The nanobody covered a patch of a bacterial RidA family protein made of a helical face and the loop leading into it. This surface mixed acidic and basic side chains with nonpolar ones such as proline and leucine.

Target sequence: MEITSIDPQGRSYAQGALLTGATRLLYISGQVPETPDGAVPGDFEAQCRLAWDNVLGVLARAGLSKEHLVKVTVFLSDRRHREANSRIRHEVLGGHSPALTVVITGIYDEAWLLEIEAVAAA

Starting nanobody: QVQLVESGGGSVQAGGSLRLSCAASGVTSDIYYMGWFRQAPGKQREFVAAIMILTGSTYYADSVKGRFTITRDNAKNTMYLQMDSLKPEDTAVYYCNAVASTPGGQLQKYWGQGTQVTVSS

Folding the sequences together gives this model.
Amino acid sequence: MEITSIDPQGRSYAQGALLTGATRLLYISGQVPETPDGAVPGDFEAQCRLAWDNVLGVLARAGLSKEHLVKVTVFLSDRRHREANSRIRHEVLGGHSPALTVVITGIYDEAWLLEIEAVAAA
Amino acid sequence: QVQLVESGGGSVQAGGSLRLSCAASGVTSDIYYMGWFRQAPGKQREFVAAIMILTGSTYYADSVKGRFTITRDNAKNTMYLQMDSLKPEDTAVYYCNAVASTPGGQLQKYWGQGTQVTVSS
């Protein structure tokens, strides 16, 4: 299996991700900034890291890691979170460059400042 | 099965410090999350602090942020809660919990029996 990054942009995303020879697909439901017991941090950076921790947790339970991510979609509650979102994603992905969409939108619960869904492959 | 044992509770005066410990035993390799909750008399159990095992990320309730610090010693499978600048409103039974994956892929929550913290004026 191979993931080819098309035009990687240097902040851990690419214009496309071409998947070749995968035999397994993992669809990751939107991960919200909650601990397993429902706690939600007050600030965006803590929420963003927690939502990513939850994405990484789903990957790990499927025997995968961040390098298997093909597509990431981030829903942000407010434009003011754009810089922190980009910075934290880069810290988490470390140079891995999946295809990425980020949109500003209402989130299902008013306390959630972001939600992250993803697709992974192996 | 995961088993959790809290220790380190006691009585202190306001402004004092305590360190709680939570030792995990049994099948601990599948633990993804460890945390502390507390329950004061007549109140609902509330979140205090948590650590995500995969990343080491820590999270705190607003009421304790800046005063409490959660850490974990991976070699000993022990989680700690350092509680500084304690206030009478921190008086509660403190419970540790953990979330682990079972062999069938389901998540299981485990709770300790609790340890009493009393902060006097």

Residues are numbered sequentially along each chain, without an antibody numbering scheme. All structures and shifts in binding described here were computed, and none was checked by experiment.

At the start, the binder's CDR2 lay against the target helix around Asp53, while its CDR1 and CDR3 reached target Arg61 and the loop from Thr35 to Asp37. Each mutant was compared with the template, the best design up to that point.

Tyr32→Phe, in the binder's CDR1, was predicted to be neutral. The tyrosine had rested against target Arg61, whereas phenylalanine only grazed Arg61 and Pro36, and binder Met52 picked up a contact with target Pro36. The hydroxyl seemed dispensable in this setting, and the template stayed as it was.

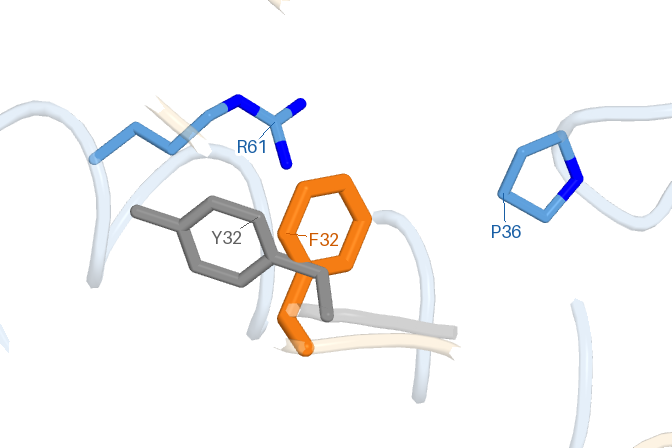
Binder Tyr32→Phe near target Pro36 and Arg61, with the old side chain in gray, the new one in orange and target residues in blue. The close-ups each come from a single predicted structure, whose polar contacts are dashed; a bond that most other predictions lack is treated as absent in the text.

Met52→Lys, in CDR2, ranked far worse. Methionine had lain against target Asp53, and with lysine the complex could not be modelled reliably. A positive charge beside an aspartate looks attractive on paper, but burying a charge costs hydration, and this spot may have been too enclosed to repay it.

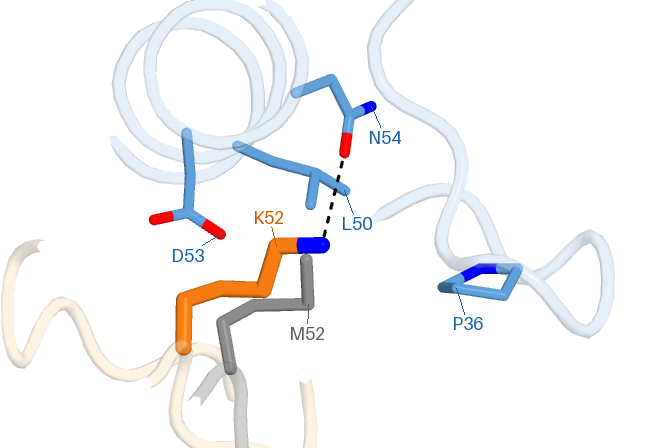
Binder Met52→Lys with target Pro36, Leu50, Asp53 and Asn54.

Thr55→Asp, also in CDR2, was predicted to be strongly deleterious. Threonine had both touched target Asp53 and hydrogen-bonded to it; the mutant gave no dependable docked structure. Exchanging a hydroxyl donor for a carboxylate probably removed that bond and brought like charges together.

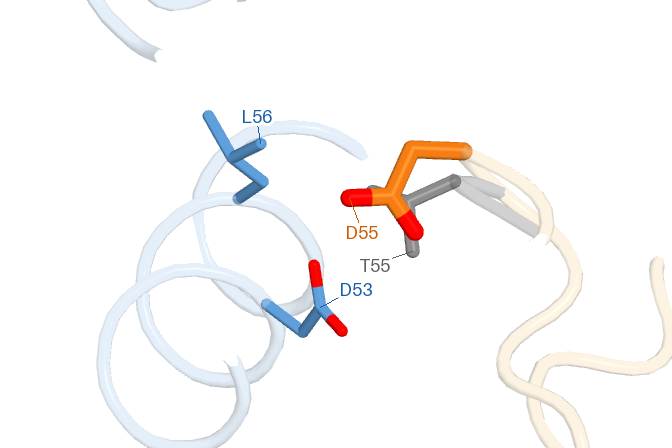
Binder Thr55→Asp with target Asp53 and Leu56.

Tyr33→Phe, in CDR1, ranked worse. The tyrosine had sat against Thr35 and Pro36 of the target loop, and the mutant's placement was uncertain. No hydrogen bond had been seen from the hydroxyl, so the contacts left the cause unclear, though the slightly shorter ring may have filled the space less well.

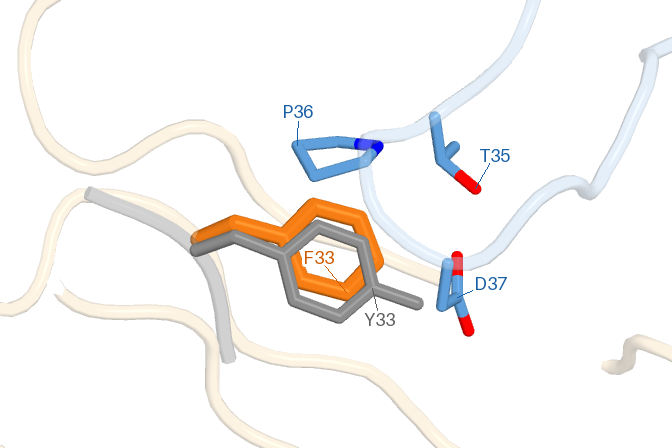
Binder Tyr33→Phe with target Thr35, Pro36 and Asp37.

The binder mutation Thr55→Phe was predicted to be deleterious, and it yielded no trustworthy arrangement of the chains. Phenylalanine is much bulkier than threonine and has no side-chain donor to replace its hydrogen bond to target Asp53, so either size or polarity could have been responsible.

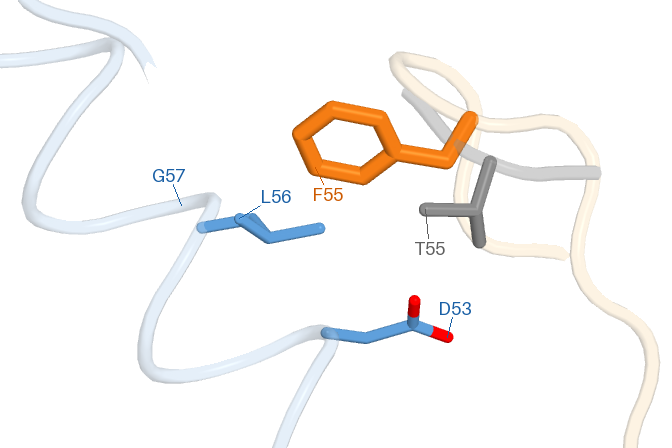
Binder Thr55→Phe with target Asp53, Leu56 and Gly57.

With Thr55→Lys, the binder ranked far worse. Its position on the target was again unresolved, even though lysine could in principle pair with target Asp53. Acidic, aromatic and basic replacements had all lost ground, suggesting that this site favored a compact, neutral hydrogen-bond donor. Threonine was retained.

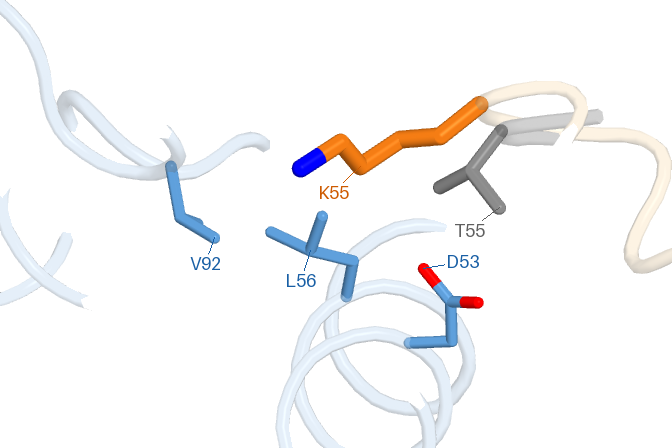
Binder Thr55→Lys with target Asp53, Leu56 and Val92.

Tyr33→Trp was predicted to be strongly beneficial. Tryptophan preserved the contacts with target Thr35 and Pro36 and also reached Leu50 on the helix. Its broad indole ring probably buried more nonpolar surface by spanning loop and helix, an interpretation consistent with the poorer showing of the smaller phenylalanine. This mutant became the template.

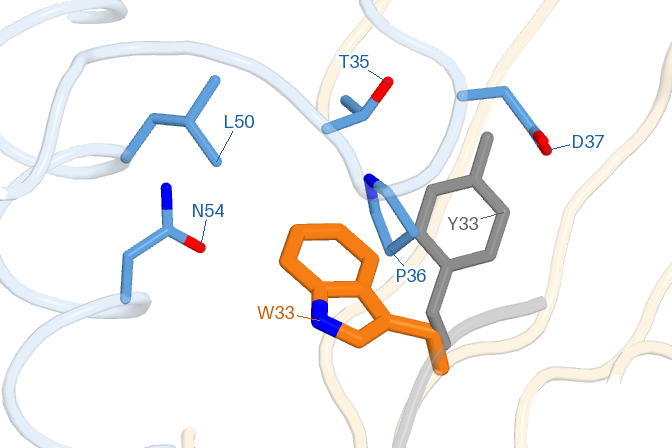
Binder Tyr33→Trp with target Thr35, Pro36, Asp37, Leu50 and Asn54.

Leu54→Tyr, in CDR2, ranked worse than the new template. Leucine had met target Leu56, while tyrosine lay against target Gly57 and Ala60 instead. The ring apparently traded a good fit between aliphatic side chains for a shallower one over small residues, and leucine was kept.

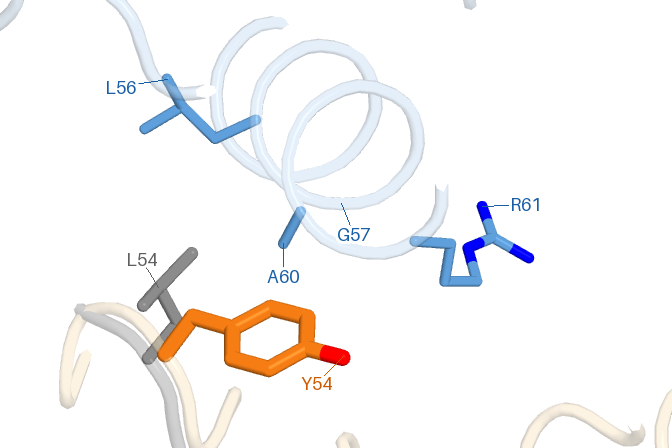
Binder Leu54→Tyr with target Leu56, Gly57, Ala60 and Arg61.

In CDR3, Gln106→Gly was predicted to be neutral. Glutamine had made no consistent contact with the target, and glycine merely brushed target Arg61. The side chain seemed to contribute little to the interface, and the mutation was not carried forward.

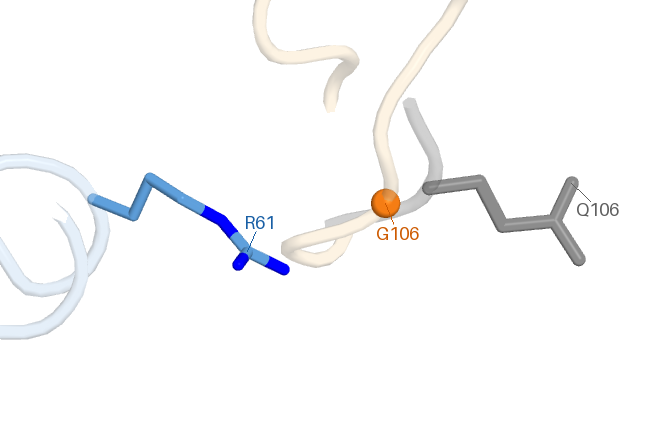
Binder Gln106→Gly with target Arg61.

Tyr32→Arg ranked worse. In this template the tyrosine only skimmed target Arg61, and arginine made no lasting contact at all. Binder Ser101 also lost its contact with Arg61, and binder Lys109 its salt bridge to target Asp37. The predicted penalty may have owed more to these indirect losses in CDR3 than to the tyrosine's departure.

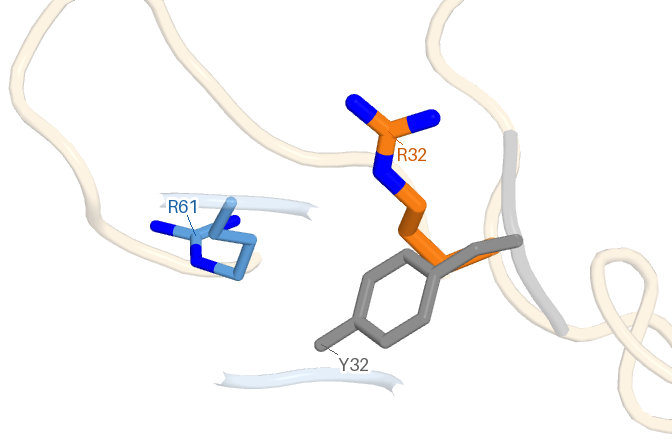
Binder Tyr32→Arg with target Arg61.

Ser57→Asn, in CDR2, was predicted to be beneficial. Serine had hydrogen-bonded to target Asp53; asparagine maintained that bond and also nestled against the aspartate. The larger amide presumably gave a closer fit while remaining a neutral donor. Although binder Trp33 lost touch with target Thr35, the mutant became the template, now carrying Trp33 and Asn57.

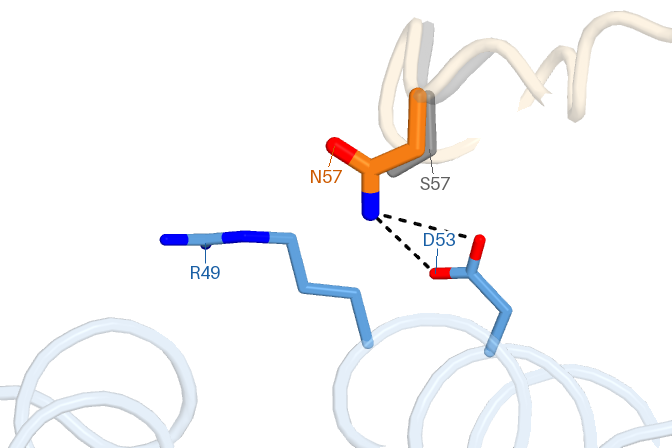
Binder Ser57→Asn with target Arg49 and Asp53.

The CDR2 mutation Ile53→Leu ranked about level with the template. Neither side chain engaged the target in a sustained way, so exchanging these similar hydrophobic residues had little to alter at the interface. Isoleucine stayed.

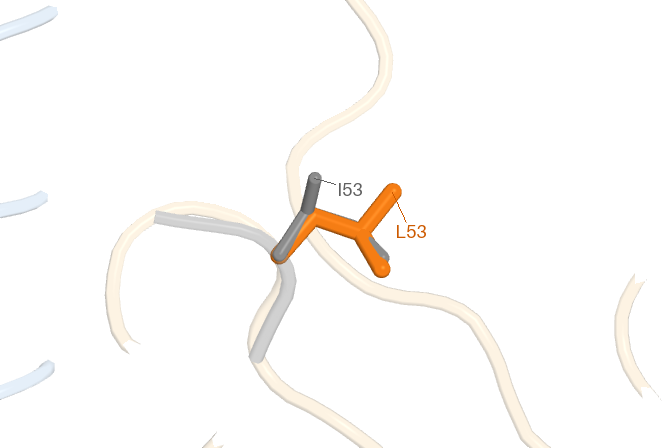
Binder Ile53→Leu, with no target residue near enough to be drawn.

Tyr32→Arg, tried on the template containing Asn57, was predicted to be neutral. Here the tyrosine had leaned on target Arg61 and hydrogen-bonded to it, whereas arginine made only glancing contact. Binder Leu54 regained its contact with target Leu56, perhaps in compensation, and the earlier CDR3 losses did not recur. The mutation's effect thus seemed to depend on its background, and it was not adopted.

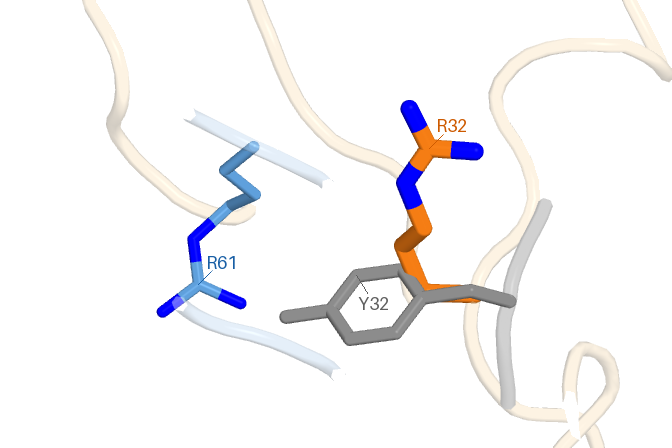
Binder Tyr32→Arg in the Asn57 background, with target Arg61.

Trp33→Arg ranked far worse. Tryptophan had covered target Pro36 and Leu50, and no convincing binding mode emerged without it. Arginine is large too, but its flexible, charged side chain probably made a poor substitute for a broad ring on this nonpolar surface.

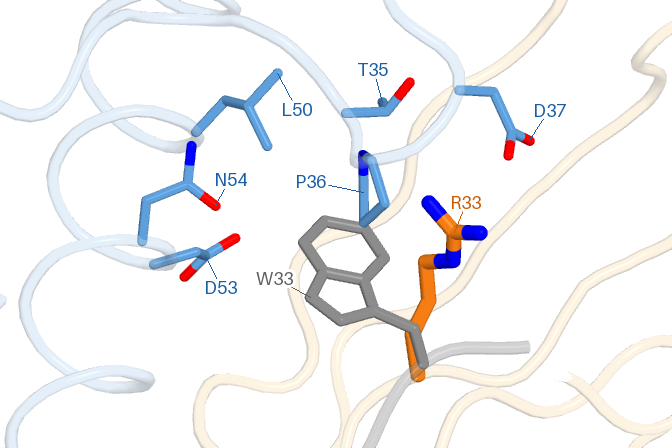
Binder Trp33→Arg with target Thr35, Pro36, Asp37, Leu50, Asp53 and Asn54.

Met52→Arg was predicted to be strongly deleterious. Like methionine, arginine lay against target Asp53, but it formed no salt bridge. Binder Leu54 and Lys109 gained contacts with target Leu56 and Pro36, respectively, while binder Ser101 lost target Arg61. Together with the lysine mutant, this suggested that position 52 poorly accommodated a positive charge, even beside an acid.

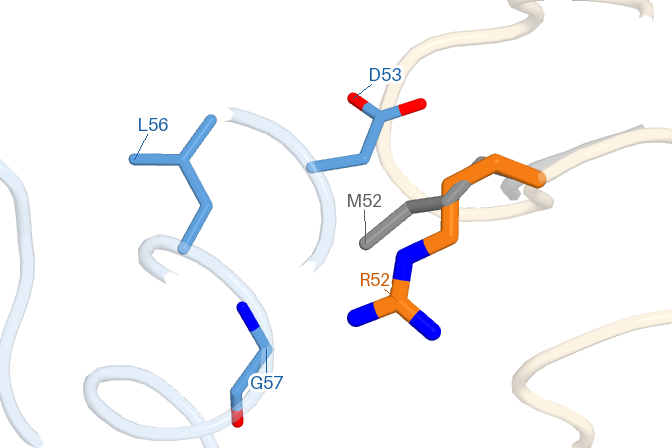
Binder Met52→Arg with target Asp53, Leu56 and Gly57.

Tyr59→Met, in CDR2, ranked far worse. The tyrosine had rested on target Leu50 and hydrogen-bonded to target Asp53 and the backbone of Arg49 and Leu50. The mutant could not be placed with any assurance. Methionine has neither a rigid ring nor a hydroxyl, so it likely gave up both the fit and the polar anchoring.

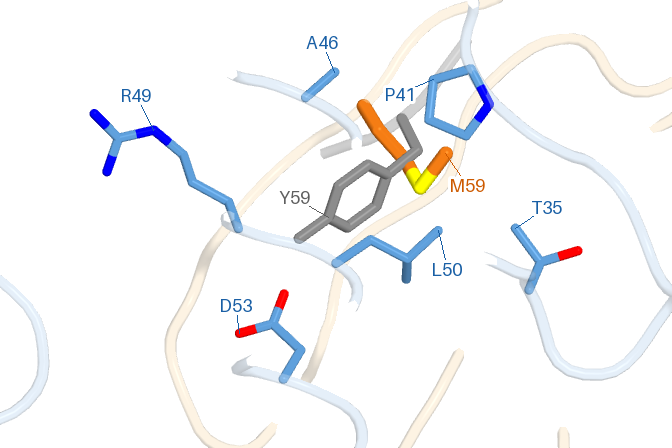
Binder Tyr59→Met with target Thr35, Pro41, Ala46, Arg49, Leu50 and Asp53.

Tyr32→Glu was predicted to be beneficial. Glutamate stayed against target Arg61 and replaced the tyrosine's hydrogen bond with a salt bridge, while binder Tyr59 gained close contact with target Arg49. Charge complementarity was the likely reason, since neither phenylalanine nor arginine had helped here. The mutation was kept.

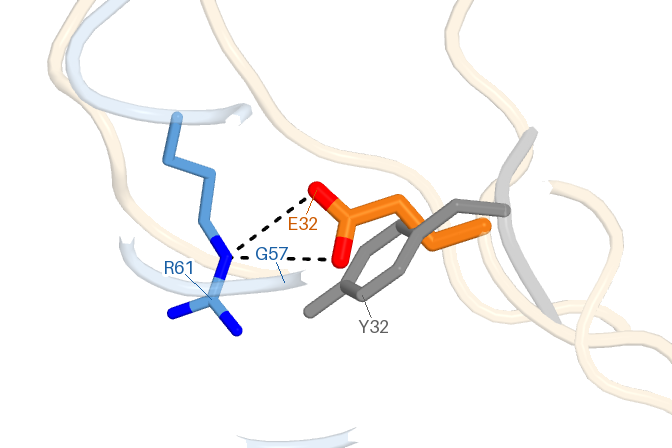
Binder Tyr32→Glu with target Gly57 and Arg61.

That mutant was the best design overall, combining Tyr33→Trp, Ser57→Asn and Tyr32→Glu. It ranked far better than the starting nanobody, and its interface was modelled with confidence.

Final nanobody: QVQLVESGGGSVQAGGSLRLSCAASGVTSDIEWMGWFRQAPGKQREFVAAIMILTGNTYYADSVKGRFTITRDNAKNTMYLQMDSLKPEDTAVYYCNAVASTPGGQLQKYWGQGTQVTVSS

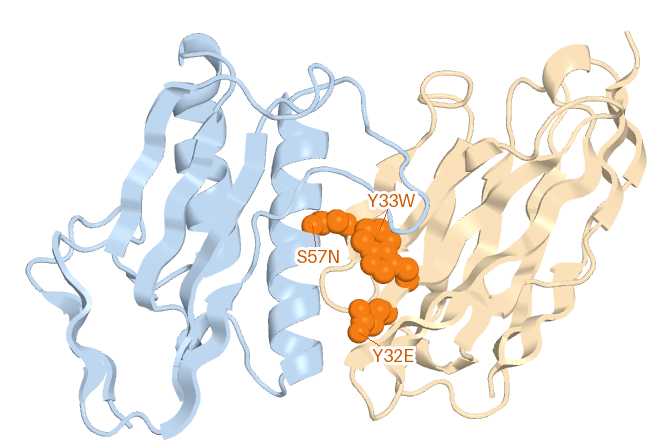
The final complex, with the target in pale blue, the binder in pale orange and side chains that differ from the start as orange spheres.

The predictions favored a binder that surrounded target Asp53 with neutral hydrogen-bond donors: compact Thr55, the amide of Asn57, and Tyr59, which also gripped the helix at Arg49 and Leu50. Uncharged Met52 completed that group. They also favored a broad aromatic side chain at binder position 33 to cover target Pro36 and Leu50, and an acid at position 32 to pair with target Arg61.

Around this core, binder Lys65 and Lys109 formed salt bridges with target Asp43 and Asp37. Binder Phe37, Phe47 and Val99 lay along the target loop, and Ser101 and Leu107 against target Arg61. None of these was mutated, so their importance remained untested.

The changes to avoid, by these predictions, were a positive charge at binder position 33 or 52, either charge or a bulky ring at 55, a smaller ring at 33, tyrosine in place of Leu54, and loss of Tyr59. Adding an opposite charge paid off at target Arg61, but around target Asp53 the predictions preferred close-fitting neutral side chains.